Researcher: The target is a DUF6690 domain-containing protein from Planctomycetota, possibly just one domain of it: MRRWPRVSTGMPHPQLQGYRVSLVSGTNLGDVAGSLTYFFNARQQVQRITLRGTTGDPGALASLLASRFHFVRRLTNDPGLVCYESVDSHNRTNGTLKIRTAHTIDASRPYTRFEVDLVIDRPEW

The starting binder is a nanobody: QVQLQESGGGLVQPGGSLRLSCAASGSIFDLDDGGWYRQPPGKQREWVATITFFGRTYYADSVKGRFAISRDNAKNTVYLQMNDLKPEDTAVYYCNADSFGESSWGQGTQVTVSS

Computed backbone of the complex, before any changes:
């Protein structure tokens, strides 16, 4: 059984303790392979989540974030980038999902066609 | 690894202003958190300010109201605007940034506040 390696932000504020999980693709093109990190505040509450990795189909991730985290698609000036954002009650951004087609496309590797970069940061203060 | 380069330090009179910049390179992903530390002569390095990925800011009590940290994610650059500088702000200022949970440090830039 693998232990969750600790990750530190190195900053005294916000005081966050991170735990990183390696993800691998299973049987679905929508699976994400990469690193998922949860960051906890001093009250042991999740404050920040980061996910960086690849997927064959980012649609499931985008749908989950839209339905449960209120992410909304945003237009970009970069045609290779699809961006979703979430905002707090003061219209301040507290989450982004960035999706790009991978620089090297290999038809024999359908699970790596898209790169995803997710940041959620919902501070308690 | 992210490589950081500070600039903007120098000599300034009390009450003056300086703007420090920290340009990041070497990473294909955006910075997570950015920050500034300083090391006064003969003292330990101390934290000055942090800016998070989405722009929330935190300051040491000694600089609140005088310093402002900001960032430009498109340029992977973090800034520290220092106003109303005092002799006790004299230090080597270090940029610190996280990328994907890994922390990097710049080489430092000297700020000297002297009449």
């Amino acid at each position: 059984m693998r232990r969750w390696p600790r990750v530190s932000t190195g900053m005294p504020h916000p005081q966050l303790q991170g735990y990183r999980v390696s993800l691998v693709s299973g049987t679905n093109l929508g699976d994400v392979a990469g690193s998922l990190t949860y960051f906890f505040n001093a009250r042991q509450q999740v404050q920040r989540i980061t996910l960086r990795g690849t997927t064959g189909d980012p649609g499931a991730l985008a749908s989950l974030l839209a339905s449960r985290f209120h992410f909304v698609r945003r237009l970009t000036n970069d045609p290779g980038l699809v961006c979703y954002e979430s905002v707090d009650s003061h219209n301040r951004t507290n989450g982004t999902l960035k999706i790009r087609t991978a620089h090297t496309i290999d038809a024999s590797r359908p699970y790596t066609r898209f790169e995803v970069d997710l940041v959620i940061d919902r501070p308690e203060w | 690894q992210v490589q950081l380069q500070e600039s903007g330090g120098g000599l300034v009179q009390p009450g003056g202003s300086l703007r420090l910049s920290c340009a990041a390179s070497g990473s294909i992903f955006d910075l997570d958190d950015g920050g500034w530390y300083r090391q006064p002569p003969g003292k330990q390095r101390e934290w000055v300010a942090t800016i998070t990925f989405f722009g929330r800011t935190y300051y040491a009590d000694s600089v609140k109201g005088r310093f402002a940290i900001s960032r430009d994610n498109a340029k992977n650059t973090v800034y520290l605007q220092m106003n109303d500088l005092k002799p006790e702000d004299t230090a080597v200022y270090y940029c610190n940034a996280d990328s994907f949970g890994e922390s990097s440090w710049g080489q430092g830039t000297q700020v000297t506040v002297s009449s």

How does it sit?

Modeller: All structures and binding effects here are predictions, not experimental findings. Numbering is sequential along each chain, not by antibody convention.

The binder lies across target strands and a neighbouring loop. In CDR1, F29 rests on target R52 and D117, while D30 and D33 form salt bridges with target K98 and R48. In CDR2, F54 covers target T93 to T96. In CDR3, F100 reaches target R20. Binder D33, W47, T50, Y58 and N96 gather around the target's M11 to P14 loop.

Researcher: What happens to affinity with R56->F?

Modeller: Predicted affinity falls sharply. Binder R56 lies against target P123, near the like-charged R92. Phenylalanine would remove that repulsion, yet the candidate has no reliable placement, so contacts cannot explain the loss. The starting design remains the current lead.

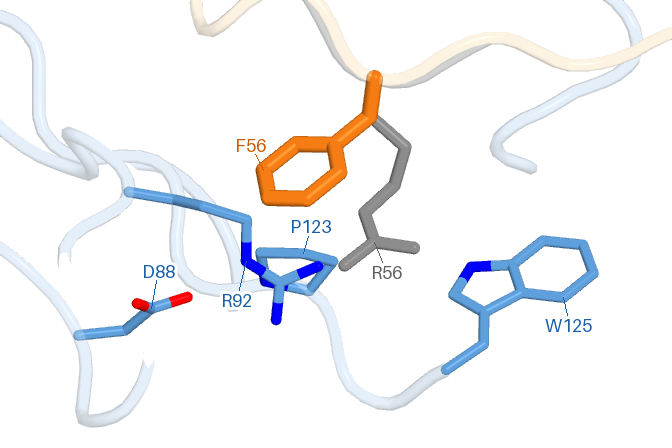
R56->F overlaid on the earlier pose near target R92 and P123, with the old side chain gray, the new one orange and target residues blue. The close-ups each come from a single predicted structure, whose polar contacts are dashed; the text follows the consensus of the predictions, so the two can differ.

Researcher: Do F54->H, Y58->F and S99->D together impair binding?

Modeller: No, they improve predicted binding, and this becomes the current lead. Binder H54 keeps much of the old ring's packing and adds hydrogen bonds to target T96 and D121. D99 turns a glancing contact with target R52 into a salt bridge, while F58 still rests on target H13 and P14. Better polar pairing plausibly helps, but the mutations share the credit.

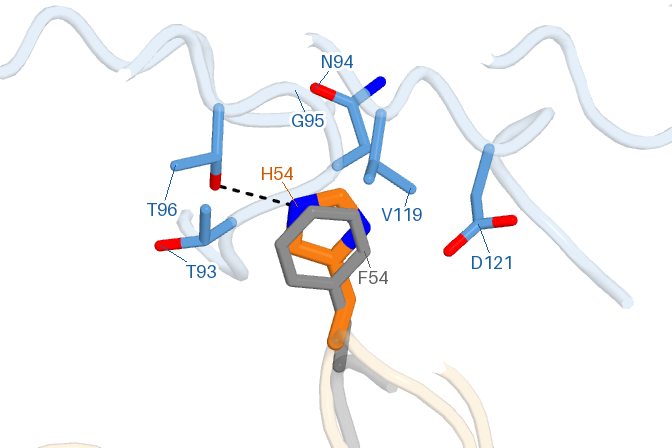
F54->H beside target T93 to T96, V119 and D121.

Researcher: Is F29->S worth pursuing?

Modeller: No, it is predicted to bind far worse. In the current lead, binder F29 spreads over target R52, K98, R100 and E115 to D117. Serine keeps only a backbone hydrogen bond to K98, and the binder shifts. The ring's broad surface probably helps seat CDR1.

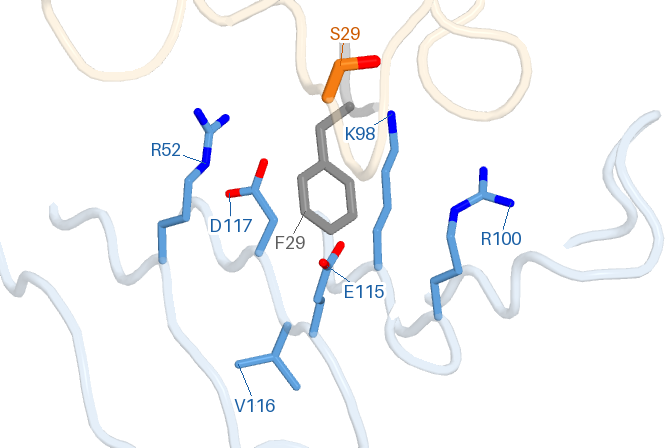
F29->S near target R52, K98, R100 and D117.

Researcher: Where does a candidate with D33->S, F58->A and F100->L stand?

Modeller: Far behind the current lead in predicted binding, with no dependable pose. It gives up the charge that pairs with target R48, the ring on target H13 and P14, and the ring against target R20 and R52. Any of these could matter.

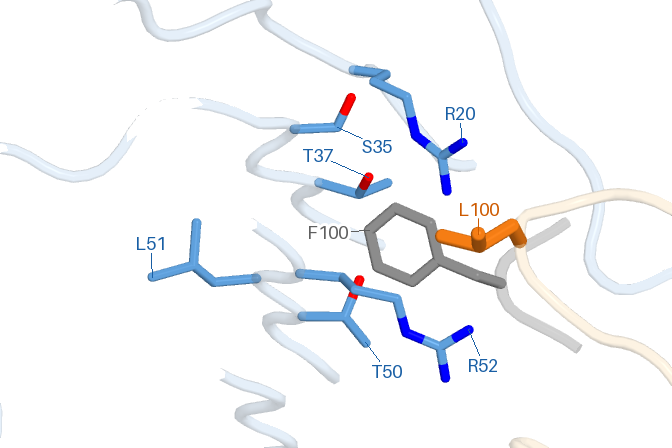
F100->L overlaid on the earlier pose near target R20, T50 and R52.

Researcher: How would you tag F53->P: better, worse or tie?

Modeller: Better, by prediction, and it becomes the current lead. Binder F53 leans on target T96 and V119, whereas proline only grazes the target. Meanwhile binder L31 gains contact with target T96 and D117. Removing the ring may make room for L31, or proline may steady CDR2.

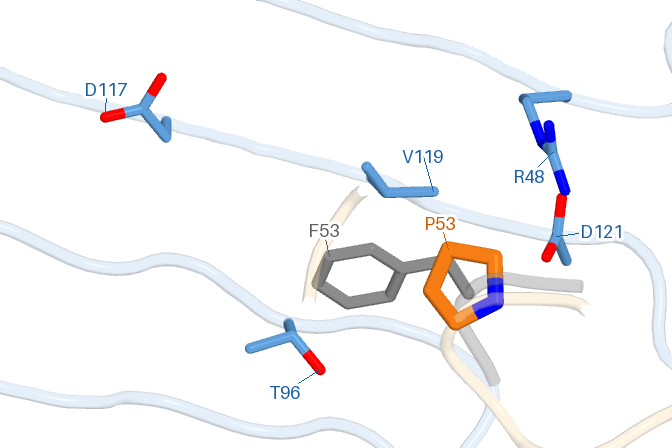
F53->P near target T96, V119 and D121.

Researcher: What do I28->D, L31->H and T50->K do to affinity?

Modeller: Computed affinity drops steeply, and the pose moves. Binder D28 loses isoleucine's packing on target R100 and D117. H31 hydrogen-bonds to D117 but leaves target T96 and K98, and K50 loses the bond to target H13's backbone. Binder D30 also trades its K98 salt bridge for a place near negative D117. No single mutation can be blamed.

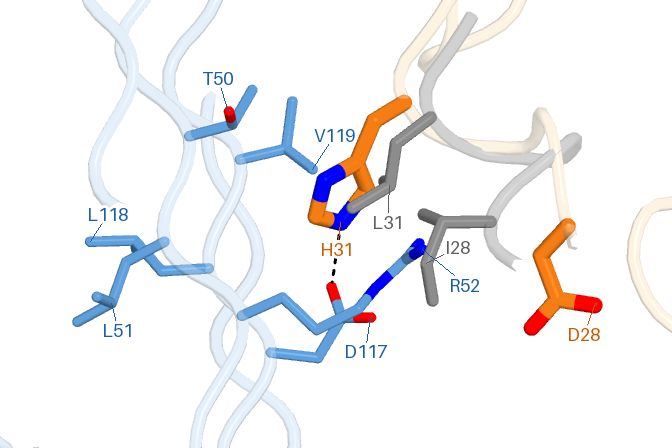
L31->H and I28->D near target R52, D117 and V119, with the old binder overlaid on the new pose.

Researcher: Does D33->E with G101->E impair binding?

Modeller: Yes, predicted binding is heavily impaired. Binder E33 keeps the salt bridge to target R48 but loses contact with target M11. E101, like the glycine, just brushes target S8. Side-chain length may matter at 33, though losing glycine's flexibility could also contribute.

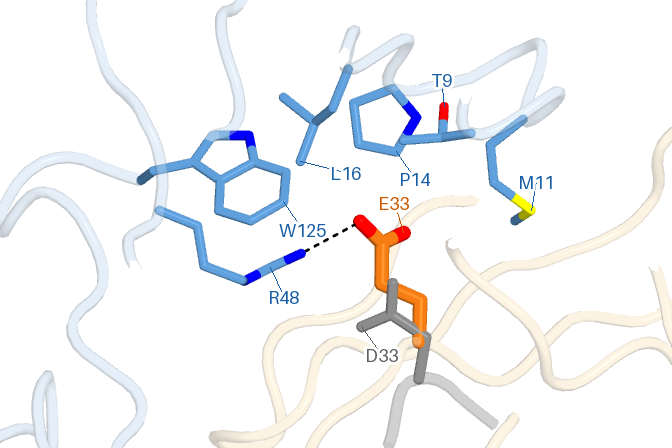
D33->E near target M11 and R48.

Researcher: Is the combination of D33->F, T50->Q and N96->T worth pursuing?

Modeller: No, its modelled binding is much worse, and it has no trustworthy pose. All three binder positions touch target M11 in the current lead. Reshaping them together may spoil that fit, and phenylalanine cannot form the salt bridge with target R48.

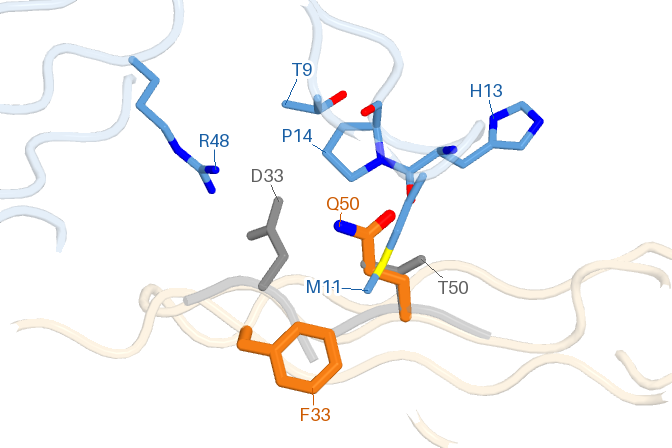
T50->Q and D33->F overlaid on the earlier pose near target M11, H13 and R48.

Researcher: Where does D32->Q with F100->Q stand?

Modeller: Ahead in predicted binding, so it becomes the current lead. Binder Q32 gives up a salt bridge to target R52 and has no lasting contact. Q100, however, hydrogen-bonds to target R20 and T50 and lies against F39, while binder G101 gains a backbone bond with target S8. An amide can both donate and accept hydrogen bonds, which seems to suit this patch, though neither mutation is isolated.

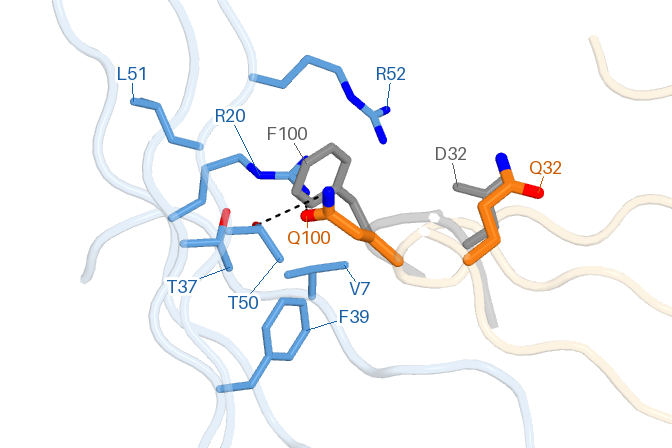
F100->Q and D32->Q near target R20, F39, T50 and R52.

Researcher: Better, worse or tie for F58->Y with D99->S?

Modeller: Worse, by a large predicted margin. Both restore starting residues. Binder Y58 gains a hydrogen bond to target E124 but loses contact with W125. S99 has a hydrogen bond to target R52 in place of the salt bridge. Binder E102 now pairs with R52, apparently without making up for the losses.

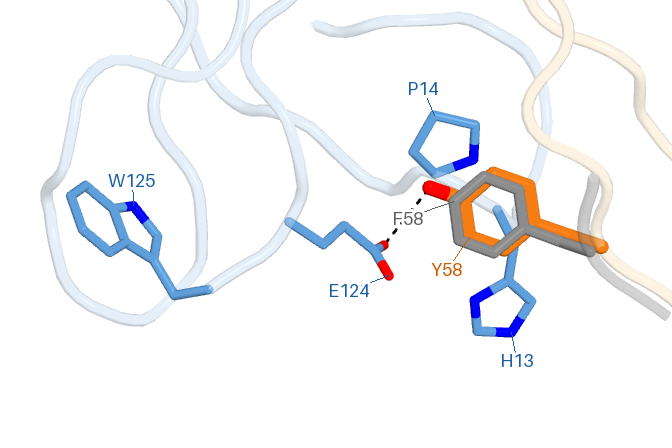
F58->Y near target H13, P14, E124 and W125.

Researcher: What happens to affinity with D33->P and T50->L?

Modeller: It is expected to fall a long way, and no credible pose emerges. Proline removes the charge facing target R48 and constrains the backbone. Leucine lacks a hydroxyl to bond with target H13's backbone. Their effects cannot be separated.

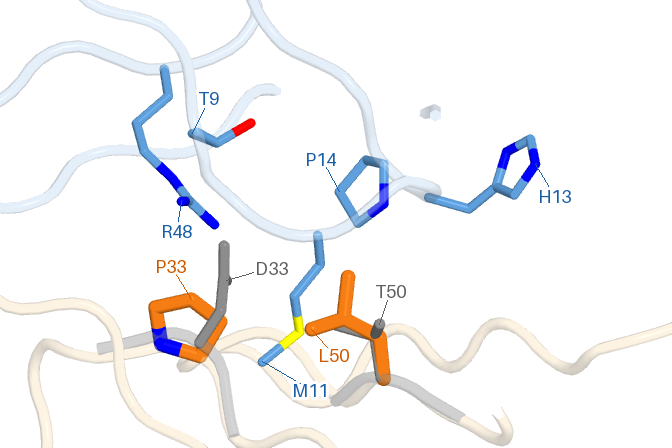
D33->P and T50->L overlaid on the earlier pose near target M11, H13 and R48.

Researcher: Does H54->Q impair binding?

Modeller: Yes, predicted binding is impaired. Binder H54 hydrogen-bonds to target T96, D121 and the backbone of N94 and G95. Glutamine still touches this patch but makes none of those bonds. Polarity alone seems insufficient, perhaps because histidine's rigid ring holds its nitrogens in position.

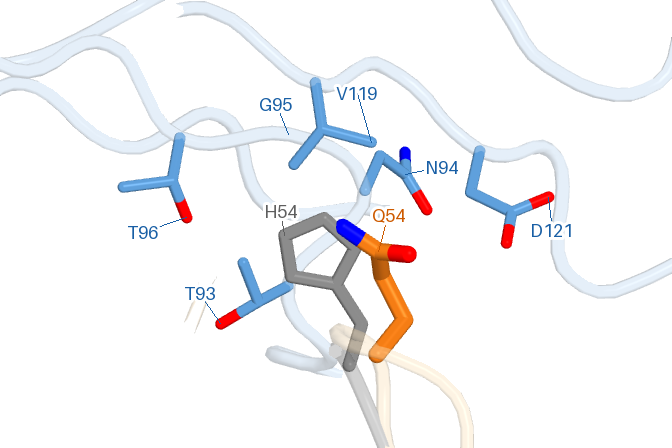
H54->Q beside target T93 to T96 and D121.

Researcher: Is a candidate with L31->R, D33->A and G101->Q worth pursuing?

Modeller: No, it is computed to bind far worse and lacks a convincing pose. Arginine would put positive charge near target K98, and alanine cannot pair with target R48. Glutamine might disturb the backbone bond to target S8. Each is only a possible cause.

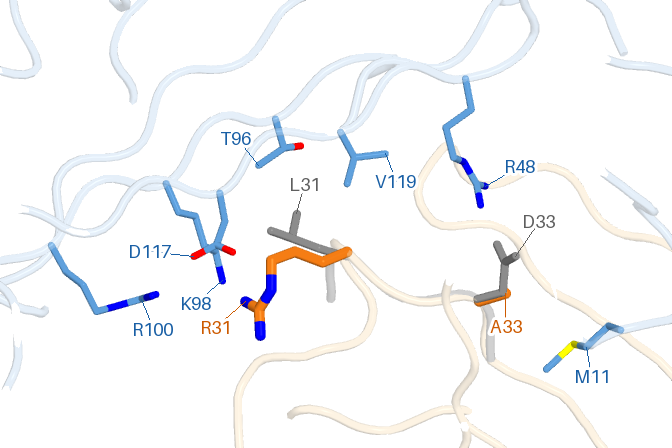
L31->R and D33->A overlaid on the earlier pose near target M11, R48 and K98.

Researcher: Where does T50->G stand against the current lead?

Modeller: About level in predicted binding, and it is not carried forward. Glycine loses the hydrogen bond to target H13 and the contact with P14, and only skims M11. Binder F58 picks up contact with M11, perhaps compensating. The threonine's bond therefore looks dispensable.

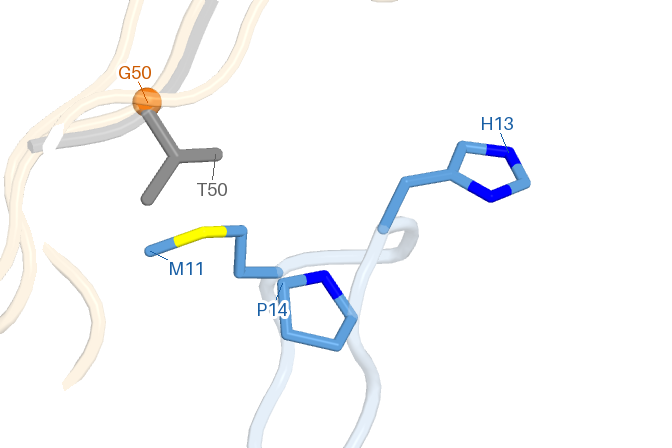
T50->G near target M11, H13 and P14.

Researcher: Which tag fits F58->Y with Q100->M?

Modeller: Worse, according to the prediction. Binder M100 stays against target F39 but loses the hydrogen bonds to target R20 and T50. Y58 again exchanges contact with target W125 for a bond to E124. The missing amide may matter, but so may the added hydroxyl.

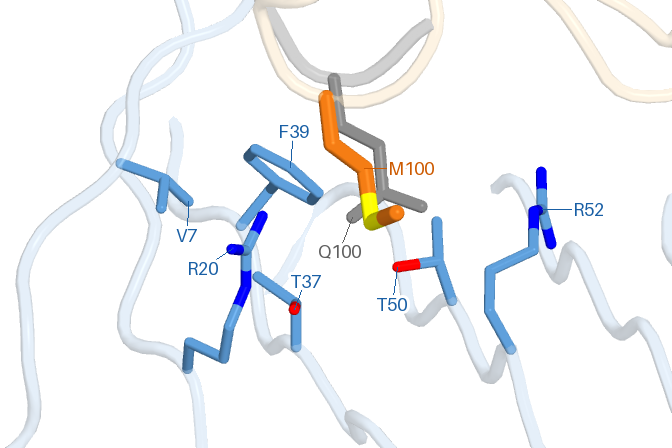
Q100->M near target R20, F39 and T50.

Researcher: What happens to affinity with L31->F, G35->N and N96->G?

Modeller: Predicted affinity falls markedly, and the binder shifts. Binder F31 keeps target K98, D117 and V119 but loses T96. Neither N35 nor G96 holds the target, where their predecessors brushed and rested on M11, respectively. Binder D33 loses M11 too, suggesting a loosened grip on that loop.

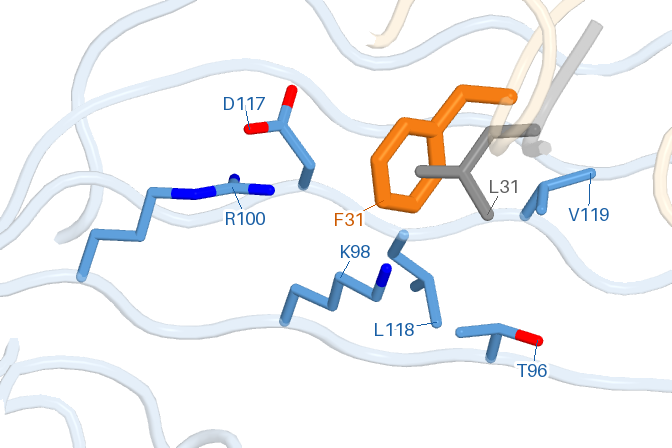
L31->F near target T96, K98, D117 and V119.

Researcher: Does L31->F alone impair binding?

Modeller: No, predicted binding is about unchanged, and the current lead stays. Binder F31 keeps leucine's contacts and adds target L118, while binder S27 loses its backbone bond to target K98. Either hydrophobic side chain seems to fit, so the previous candidate's loss probably involves G35->N, N96->G or both.

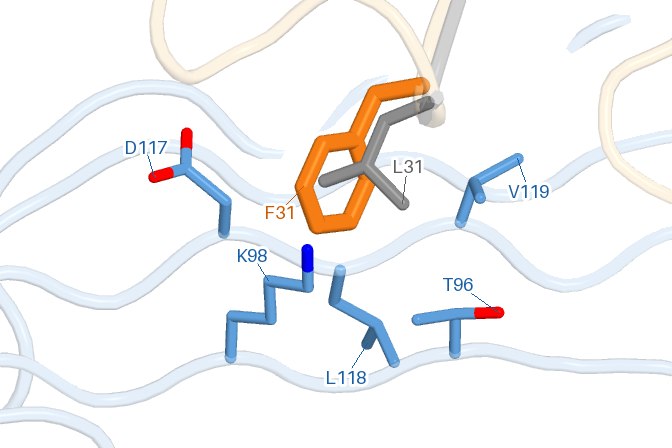
L31->F near target T96, K98 and D117 to V119.

Researcher: Which design comes out best overall?

Modeller: The one carrying D32->Q, F53->P, F54->H, Y58->F, S99->D and F100->Q. Its interface is confidently modelled, and its predicted binding is far better than the starting design's: QVQLQESGGGLVQPGGSLRLSCAASGSIFDLQDGGWYRQPPGKQREWVATITPHGRTFYADSVKGRFAISRDNAKNTVYLQMNDLKPEDTAVYYCNADDQGESSWGQGTQVTVSS

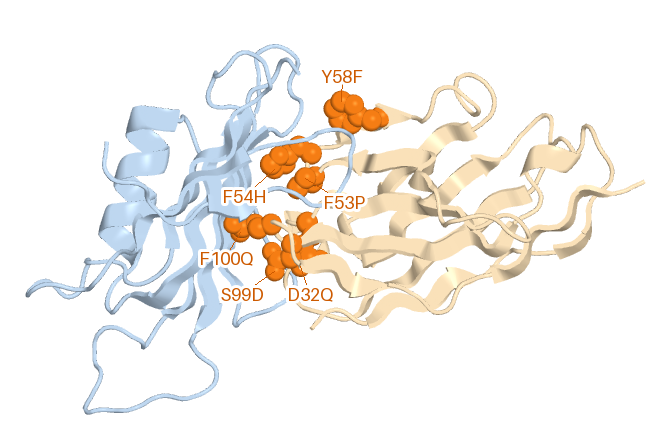
The final complex, with the target pale blue, the binder pale orange and side chains that differ from the start as orange spheres.

Researcher: What does this target want from a binder?

Modeller: The predictions favor well-placed polar groups on its strands and close packing around its M11 loop. Single mutations support histidine over glutamine at binder 54, facing target T96 and D121, and proline over phenylalanine at 53. They also favor keeping R56 and F29, although F29 is not among the final design's main contacts. Position 31 takes leucine or phenylalanine, and 50 tolerates glycine.

Combined mutations suggest, less firmly, an acid at binder 99 for target R52, glutamine at 100 for target R20 and T50, and phenylalanine at 58 against target H13, P14 and W125. Binder D30 supplies another acid, for target K98.

The predictions argue against crowding or stripping the binder residues around target M11. Above all, they favor keeping binder D33, which touches both M11 and R48: every candidate replacing it fares far worse, though always alongside other mutations.